Reshaping a minibinder against a bacterial helix-turn-helix protein

The surface covered by this binder lay mainly on helices in the C-terminal half of its target, a bacterial DNA-binding helix-turn-helix protein. It offered a hydrophobic stretch rich in isoleucine, with charged side chains alongside. The binder was a 93-residue minibinder with three helices.

Target sequence: MLFAQKIKAARVRSGLLQKQLASALNIDVPMYSRIERGDRQAKKEQVILLSDILNIEREELLSLWIADKINAIIGDDKNIADKALKTIIDNRNGNKDYTHAY

Starting binder sequence: EEEEEDAEETEEEREILRLALLLLRLAHRRIRRRARRGKGDDAEEEFEEDIEAIIAFLRYLIRRKVKNPERAERIFRRQVRILRREARKLRSQ

In silico complex, binder last:
């Protein structure tokens, strides 16, 4: 859900049509529409391309994608679903690093 | 301080692995249910994508709990090995 909301908002803000993103991902428009509605999960490679096209930080978008996957896996177990999803969404680090720095 | 090796994982670190293993079993059960109802040779690809997401979640949890980055990476690699071994067992059932 949050992944789909994020990419839809970014697409509309950028003035892009669904067909332009479908073409860039090399999929048909109905498939893109399902991804943007949250009815189908994108592939990891598609998430990376979407982050570049929509100018979203890659780690942020991947984190939302991971959260949606974990939520789907948990399904009806509401305690685990709520806890895991909130932890992932609150995390600003995706899988890339930043090091702690220094 | 901290130091070495794989001698001792803390109870918190073991709880993280238990959560990852639970997610793996839930993911496998979900994929089997969907395969029974429909067909789709994408069930194996979907399971592998679920495994990758669980691994990314595992890395996140370990890095929040383990301050030393080198130790965090060692624990992560060990737990991934365990998780992948369990995934292979589930596939062979």
């Amino acid at each position: 859900m949050l992944f789909a909301q994020k990419i839809k908002a970014a697409r509309v803000r950028s003035g892009l049509l669904q067909k332009q993103l479908a073409s860039a991902l090399n999929i048909d428009v109905p498939m893109y529409s399902r991804i943007e509605r949250g009815d189908r999960q994108a592939k990891k490679e598609q998430v990376i391309l979407l982050s570049d096209i929509l100018n979203i930080e890659r780690e942020e978008l991947l984190s939302l994608w991971i959260a949606d996957k974990i939520n789907a896996i948990i399904g009806d177990d509401k305690n685990i679903a709520d806890k895991a999803l909130k932890t992932i969404i609150d995390n600003r680090n995706g899988n890339k690093d930043y090091t702690h720095a220094y | 301080e901290e130091e070495e090796e794989d001698a001792e994982e803390t109870e918190e670190e073991r709880e993280i692995l238990r959560l990852a293993l639970l997610l793996l079993r839930l993911a496998h059960r979900r994929i089997r249910r969907r395969a029974r109802r429909g067909k789709g040779d994408d069930a194996e690809e979907e399971f592998e994508e679920d495994i990758e997401a669980i691994i990314a979640f595992l890395r996140y949890l370990i890095r929040r709990k383990v301050k030393n980055p080198e130790r965090a990476e060692r624990i992560f690699r060990r737990q991934v090995r365990i998780l992948r071994r369990e995934a292979r067992k589930l596939r062979s059932q």

All structures and outcomes here were computed, and none was confirmed by experiment. Each round applied several changes to the best design so far, called the template, and only an improved variant replaced it.

In the starting model, the binder's first helix placed L22 against target I80, L23 against target I70, I73 and I74, and A27 against target I73. Its second helix added hydrophobic contacts and several salt bridges, from E45 to target K43 and from E49 and D50 to target K69.

Round 1 introduced L22I, L23Q and Y60F, and the predicted verdict was a greatly impaired binder. The variant could not be placed reliably on the target. Binder L23 had rested among isoleucines, where a polar glutamine would plausibly be costly to bury. However, L22I also altered the side chain facing target I80, and Y60F removed a hydroxyl from the second helix, so the blame could not be assigned to one change.

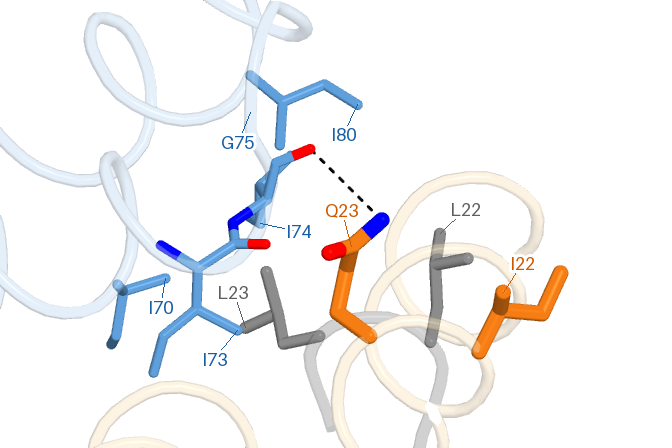
L23Q and L22I near target I70, I73, I74 and I80, with old side chains in gray, new ones in orange and target residues in blue. These views use one predicted model apiece and draw its polar contacts as dashes; the text follows the consensus of the predictions, so the two can differ.

In round 2, E49Y, D50F and R63V gave a predicted interface far worse than the template's. No dependable binding arrangement emerged. Binder R63 had no regular partner on the target, but E49 and D50 had both paired with target K69. Aromatic rings cannot form those salt bridges, and their bulk may have added to the problem.

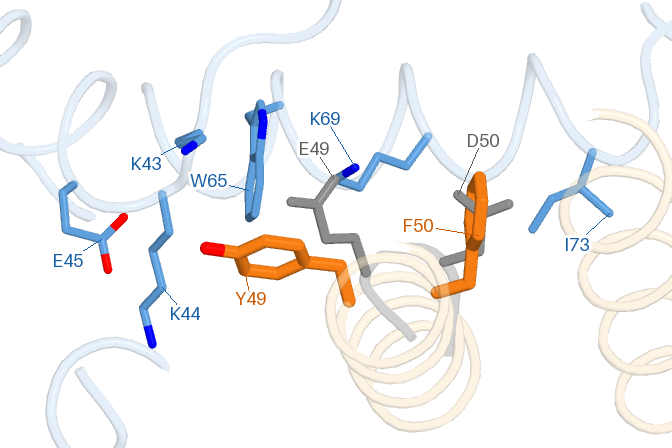
E49Y and D50F beside target K43, K44, W65, K69 and I73.

Round 3 combined L26W, D50S and A53L, which were predicted to weaken binding severely. The complex became too uncertain to read. Binder L26 had only grazed target I73 and I74, while D50 and A53 had both met target K69. Serine removed the charge facing that lysine, and the two larger side chains may have crowded the interface.

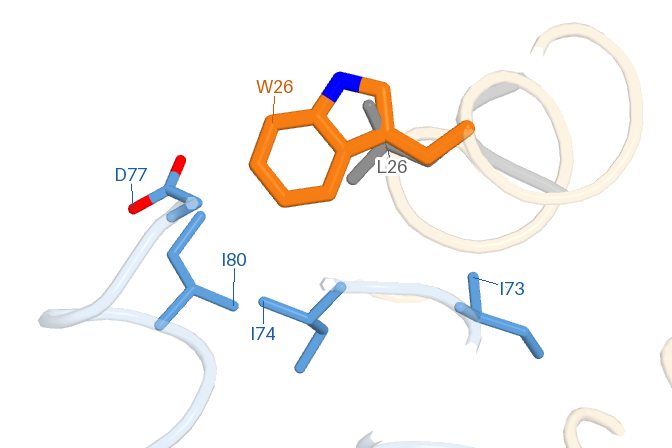
L26W laid onto the template's pose, with target I73, I74, D77 and I80.

The round 4 variant carried L19F, L26K and R74G and outperformed the template in predicted binding. On the first helix, L19 had made no lasting contact, whereas F19 lay against target I80 and A84. Binder K26 packed against target I73 and I80 and formed a salt bridge with target D77. Lysine seemed suited to this border, since its hydrocarbon stem can cover hydrophobic surface while its tip reaches an acid. Position 74, on the third helix, stayed out of the interface, and binder F57 lost its contact with target I88. All three changes were carried forward.

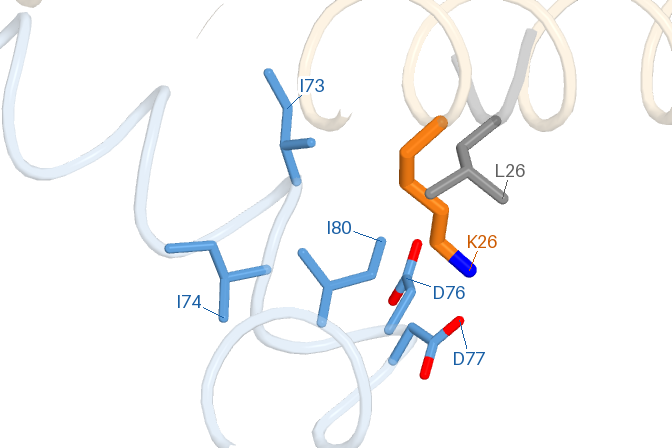
L26K among target I73, I74, D77 and I80.

For round 5, with E8R, E49D and A56G, the computed verdict was an improved binder. The contacts did not readily explain it. Binder D49 gave up the salt bridge to target K69 and only brushed that region, G56 kept little of alanine's contact with target I66, and R8 had no steady partner. Elsewhere, binder E45 gained packing against target K43, and binder A53 against target W65, so the smaller side chains may have let the second helix settle differently. This variant became the template.

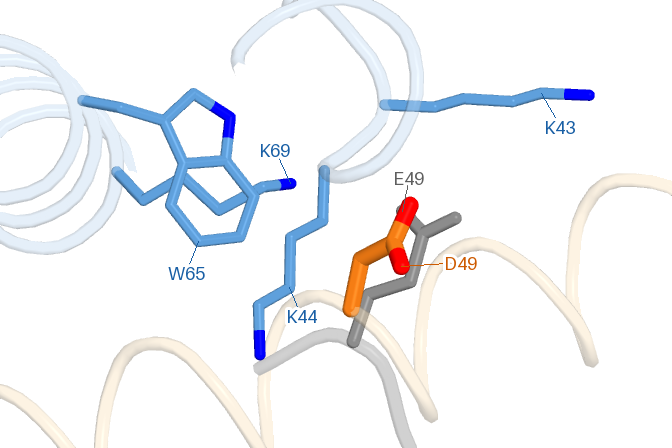
E49D with target K43, K44, W65 and K69.

Round 6 tried E12T, Y60M and K65F, and the modelled interface fell far below the template's. The binder no longer had a well-defined position. Its E12 and Y60 had made no regular target contact and its K65 had only skimmed target T87, so the old contacts offered no clear cause.

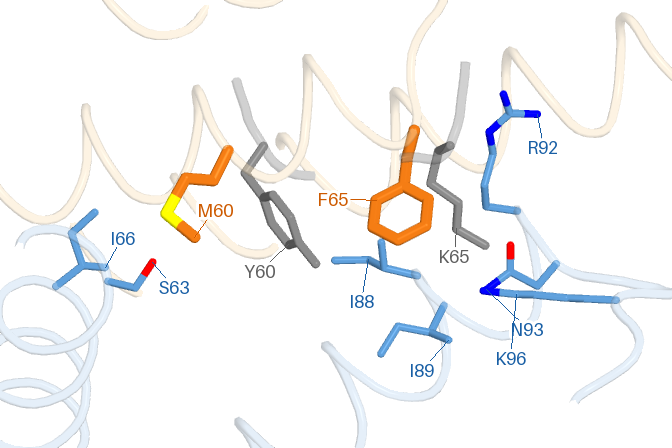
K65F and Y60M near target S63, I66, I88, I89 and R92.

In round 7, E12T, K65F and Q79L made essentially no difference to predicted binding. The binder shifted, and F65 lay against target I88, I89 and R92, with a backbone hydrogen bond to that arginine. Binder T12 lightly touched target I88, N91 and R92, other first-helix residues gained packing, and L79 stayed out of contact. The added contacts brought no net gain, so the template was kept. This variant differed from the previous one only in retaining Y60 and adding Q79L, which cast suspicion on Y60M, although a rescue by Q79L was also possible.

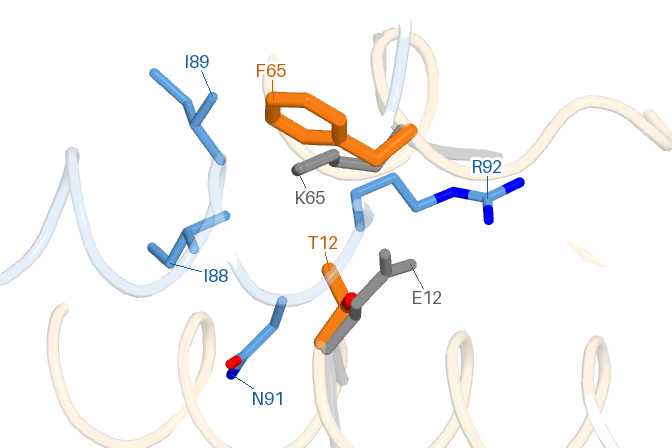
K65F and E12T with target I88, I89, N91 and R92, the old binder laid onto the new pose.

The round 8 binder, carrying E46Q, D50G and Y60F, was predicted to underperform the template by a wide margin. It found no convincing placement. Of the replaced residues, only D50 had held steady contacts, with target K69 and I73. Glycine removed that side chain and may have loosened the helix, but Y60 had again been replaced too.

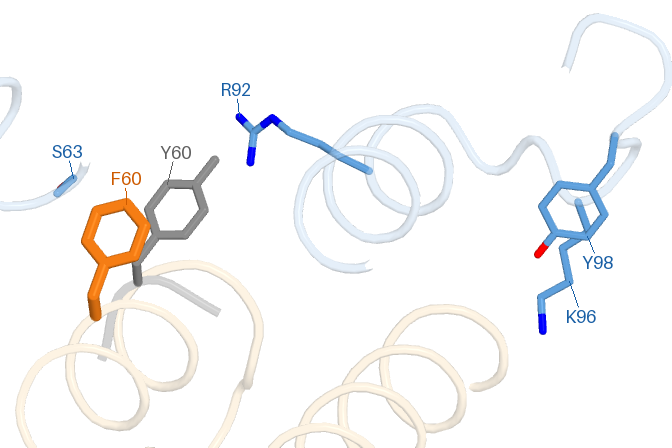
Y60F with target S63, R92, K96 and Y98.

Round 9 brought E15I, R36A and E44L, and the prediction was a much poorer binder. Its position on the target was unresolved. None of the original residues had consistently touched the target, leaving the loss unexplained by contacts. Exchanging three charged side chains for nonpolar ones might have disturbed the binder itself.

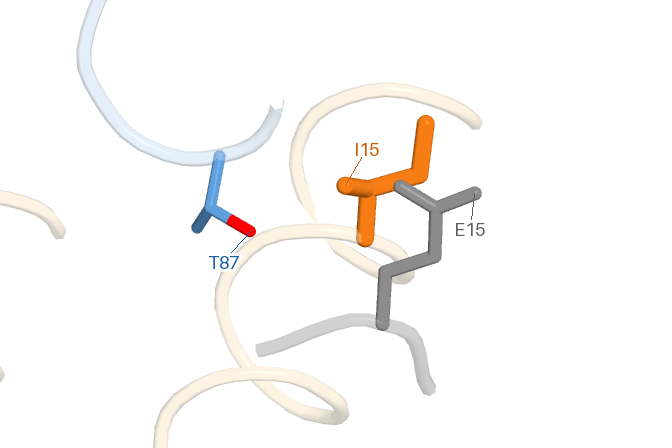
E15I laid onto the template's pose, next to target T87.

With E9A, R64E and K65Y in round 10, the computed interface was far worse than the template's. There was no reliable complex to inspect, and the only earlier contact at these positions was a faint one between binder K65 and target T87. A ring at position 65 had been tolerated in round 7, so the tyrosine hydroxyl or the accompanying charge changes were likelier causes than aromatic bulk alone.

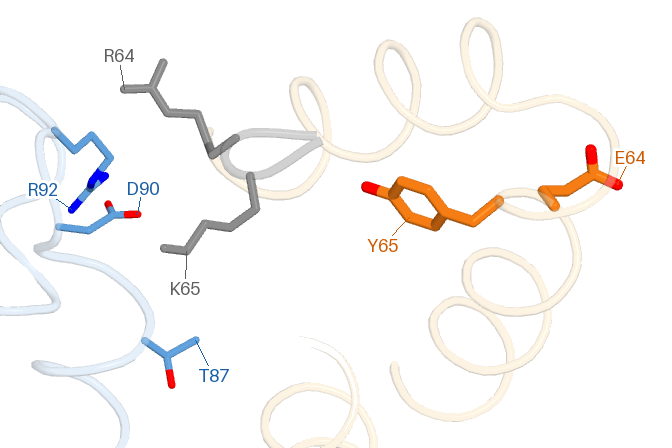
K65Y and R64E laid onto the template's pose, near target T87, D90 and R92.

Round 11 made A27K, E45D and L61V, which were expected to impair binding. Binder K27 still rested on target I73. Binder D45 kept the salt bridge to target K43 but no longer packed against it, and V61 scarcely reached target I88, which leucine had covered. Shortening these two side chains plausibly cost more than was recovered by new contacts from binder F19 to target I88 and from binder R30 to the backbone of target A72 and I73.

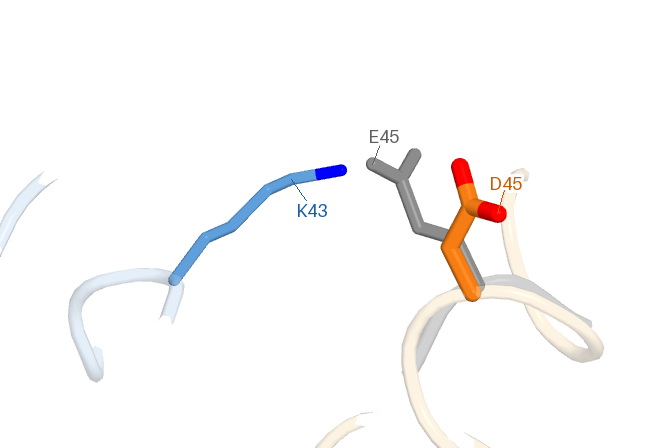
E45D beside target K43.

The round 12 variant carried R30G, D49Q, I54V and Y60H and fell far short of the template in predicted binding. No trustworthy arrangement was found. Binder R30 and I54 had met target I73 from different helices, so trimming both may have uncovered it. The lost acid at position 49, near the target's lysines, and another replacement of Y60 were alternative explanations.

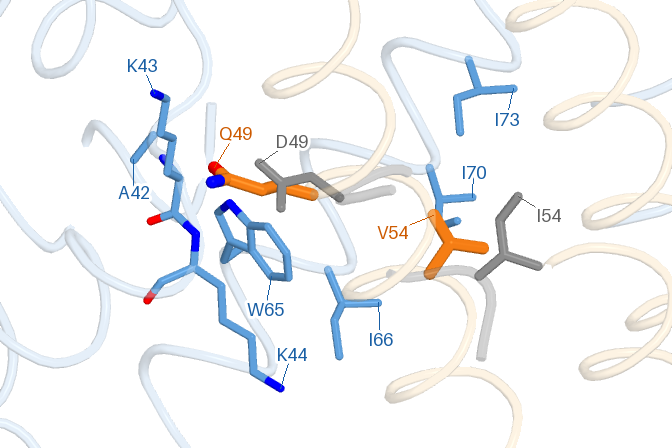
D49Q and I54V laid onto the template's pose, with target K43, K44, W65, I70 and I73.

For F19W, L22E and D49Q in round 13, the modelled verdict was a severely impaired binder. Its placement became uncertain. Binder F19 had fitted against target I80 and A84, where tryptophan may have been too large. Binder L22 had only brushed target K83 in this template, but glutamate there brought a charge close to hydrophobic surface. D49Q, shared with the previous round, could also have contributed.

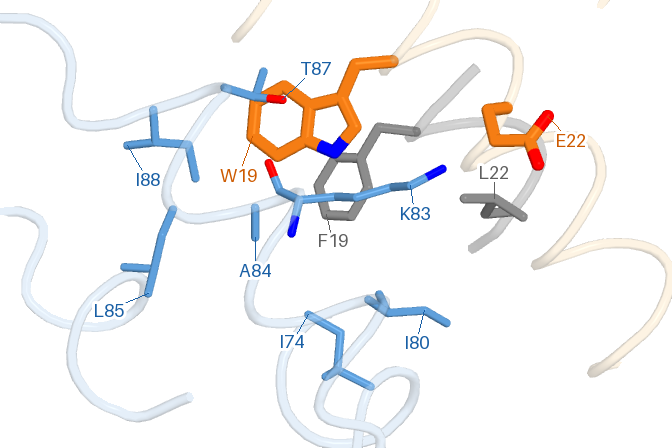
F19W and L22E laid onto the template's pose, near target I80, K83, A84 and I88.

Round 14 joined L22W, K65F and Q79L, and the predicted interface was better than the template's. The binder shifted, with W22 against target D77 and I80 and F65 against target I88, I89 and R92, while L79 made no steady contact. Binder E12 gained packing against target N91 and a hydrogen bond to the backbone of target R92, and binder E15 reached target T87. Round 7 had also included K65F and Q79L on the same template, so the advantage appeared to come from adding the broad tryptophan ring, retaining E12, or both. All three changes were kept.

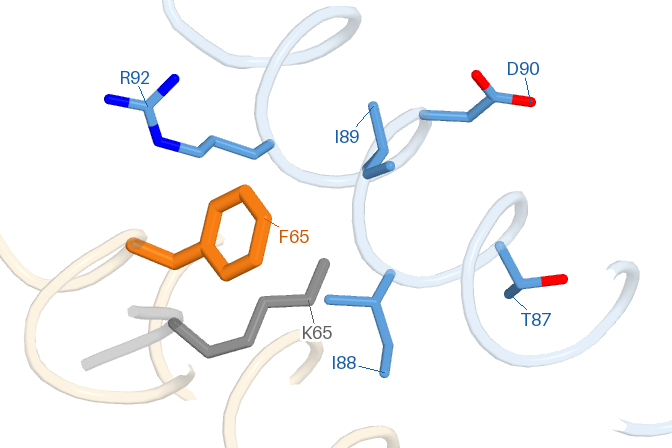
K65F with target T87, I88, I89 and R92.

In round 15, D6A, E12T, E15I and I62S were predicted to improve binding. Binder I15 extended the contact with target T87 to target I88 and N91, a reasonable fit for a branched hydrophobic side chain. Binder T12 traded glutamate's contacts for a hydrogen bond to target N91, and binder R8 gained a backbone hydrogen bond to the same residue. Binder A6 and S62 had no regular partners, and binder R64 came near the like-charged target R92. All four changes entered the template. E15I had been part of a large loss in round 9, suggesting that its companions or the shifted binding position mattered.

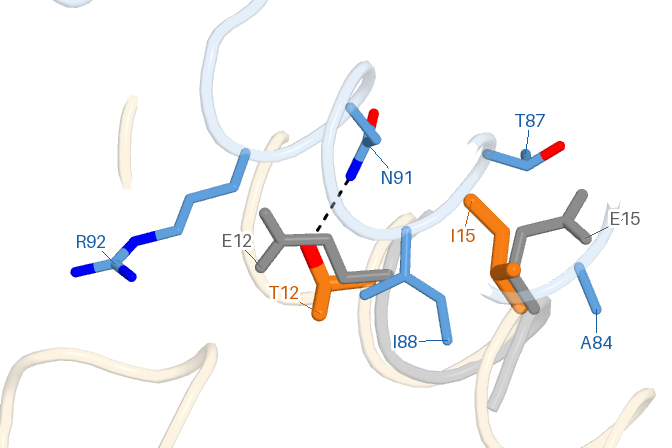
E15I and E12T with target A84, T87, I88, N91 and R92.

The round 16 binder, carrying K39E, V66I and S92A, roughly matched the template in predicted binding. The first two positions lay in loops and the other on the third helix. None engaged the target before or after, consistent with the neutral result, and the changes were not kept.

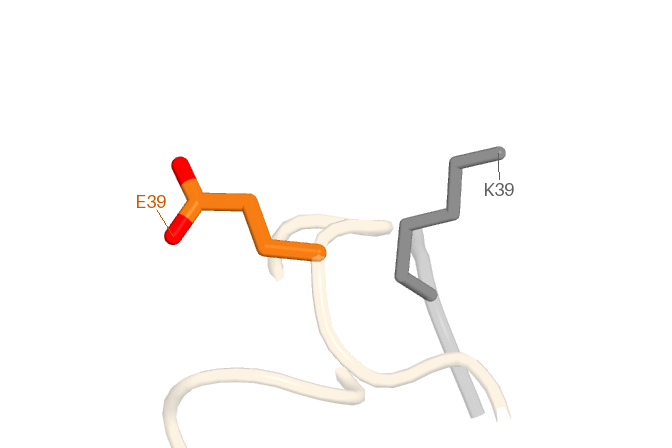
K39E with the old binder laid onto the new pose and no target residue close enough to draw.

Round 17 introduced R8S, W22M, E52S and K67E, and the computed verdict was an impaired binder. Binder S8 only grazed target N91, losing arginine's hydrogen bond there and its packing against target R92. Binder M22 still touched target I80 but not D77, and binder S52 replaced a salt bridge and packing at target K44 with a hydrogen bond. These losses apparently outweighed a new salt bridge from binder E67 to target R92, amid mixed gains and losses elsewhere. The template stayed as it was.

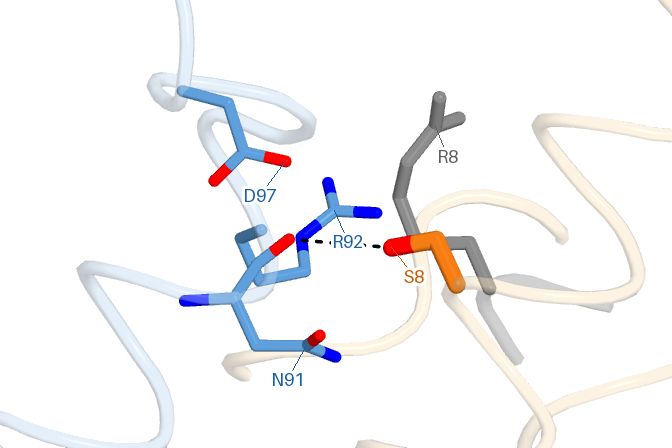
R8S near target N91, R92 and D97.

The best design overall was the one from round 15, predicted to bind far better than the starting binder and modelled with a confident interface. It carried D6A, E8R, E12T, E15I, L19F, L22W, L26K, E49D, A56G, I62S, K65F, R74G and Q79L.

Final binder sequence: EEEEEAARETETERIILRFALWLLRKAHRRIRRRARRGKGDDAEEEFEDDIEAIIGFLRYLSRRFVKNPERAEGIFRRLVRILRREARKLRSQ

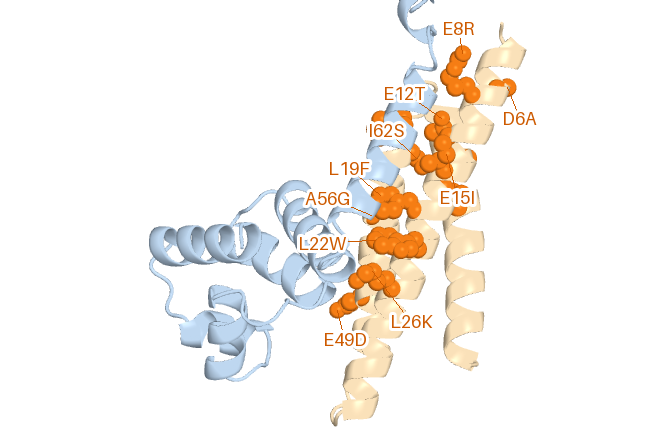
The whole final complex, with the target in pale blue, the binder in pale orange and side chains that differ from the start as orange spheres.

Taken together, the predictions favored hydrophobic coverage of the target's isoleucine-rich helices. Binder L23, A27, R30 and I54 surrounded target I73, with binder F57 on target I70. Large nonpolar side chains extended that coverage: binder W22 on target I80, F19 on target A81, A84 and L85, and I15, I16 and F65 around target I88. At the edges, the favored design matched the target's polar groups. It placed a lysine at binder position 26 for target D77, a threonine at 12 for target N91, and acids at 42, 45, 50 and 52 for target R40, K43, K69 and K44, respectively.

The predictions disfavored variants that put polar residues at binder positions 22 or 23, removed the acids at 49 or 50, or trimmed the side chains around target I73. Every variant that replaced binder Y60 also fared far worse, although that residue had no steady target contact. Because the changes always came in groups, these preferences remained inferences. Within that limit, the predictions favored keeping Y60, the hydrophobic center and the acidic second helix, while extending packing along the target's helix from I80 to R92.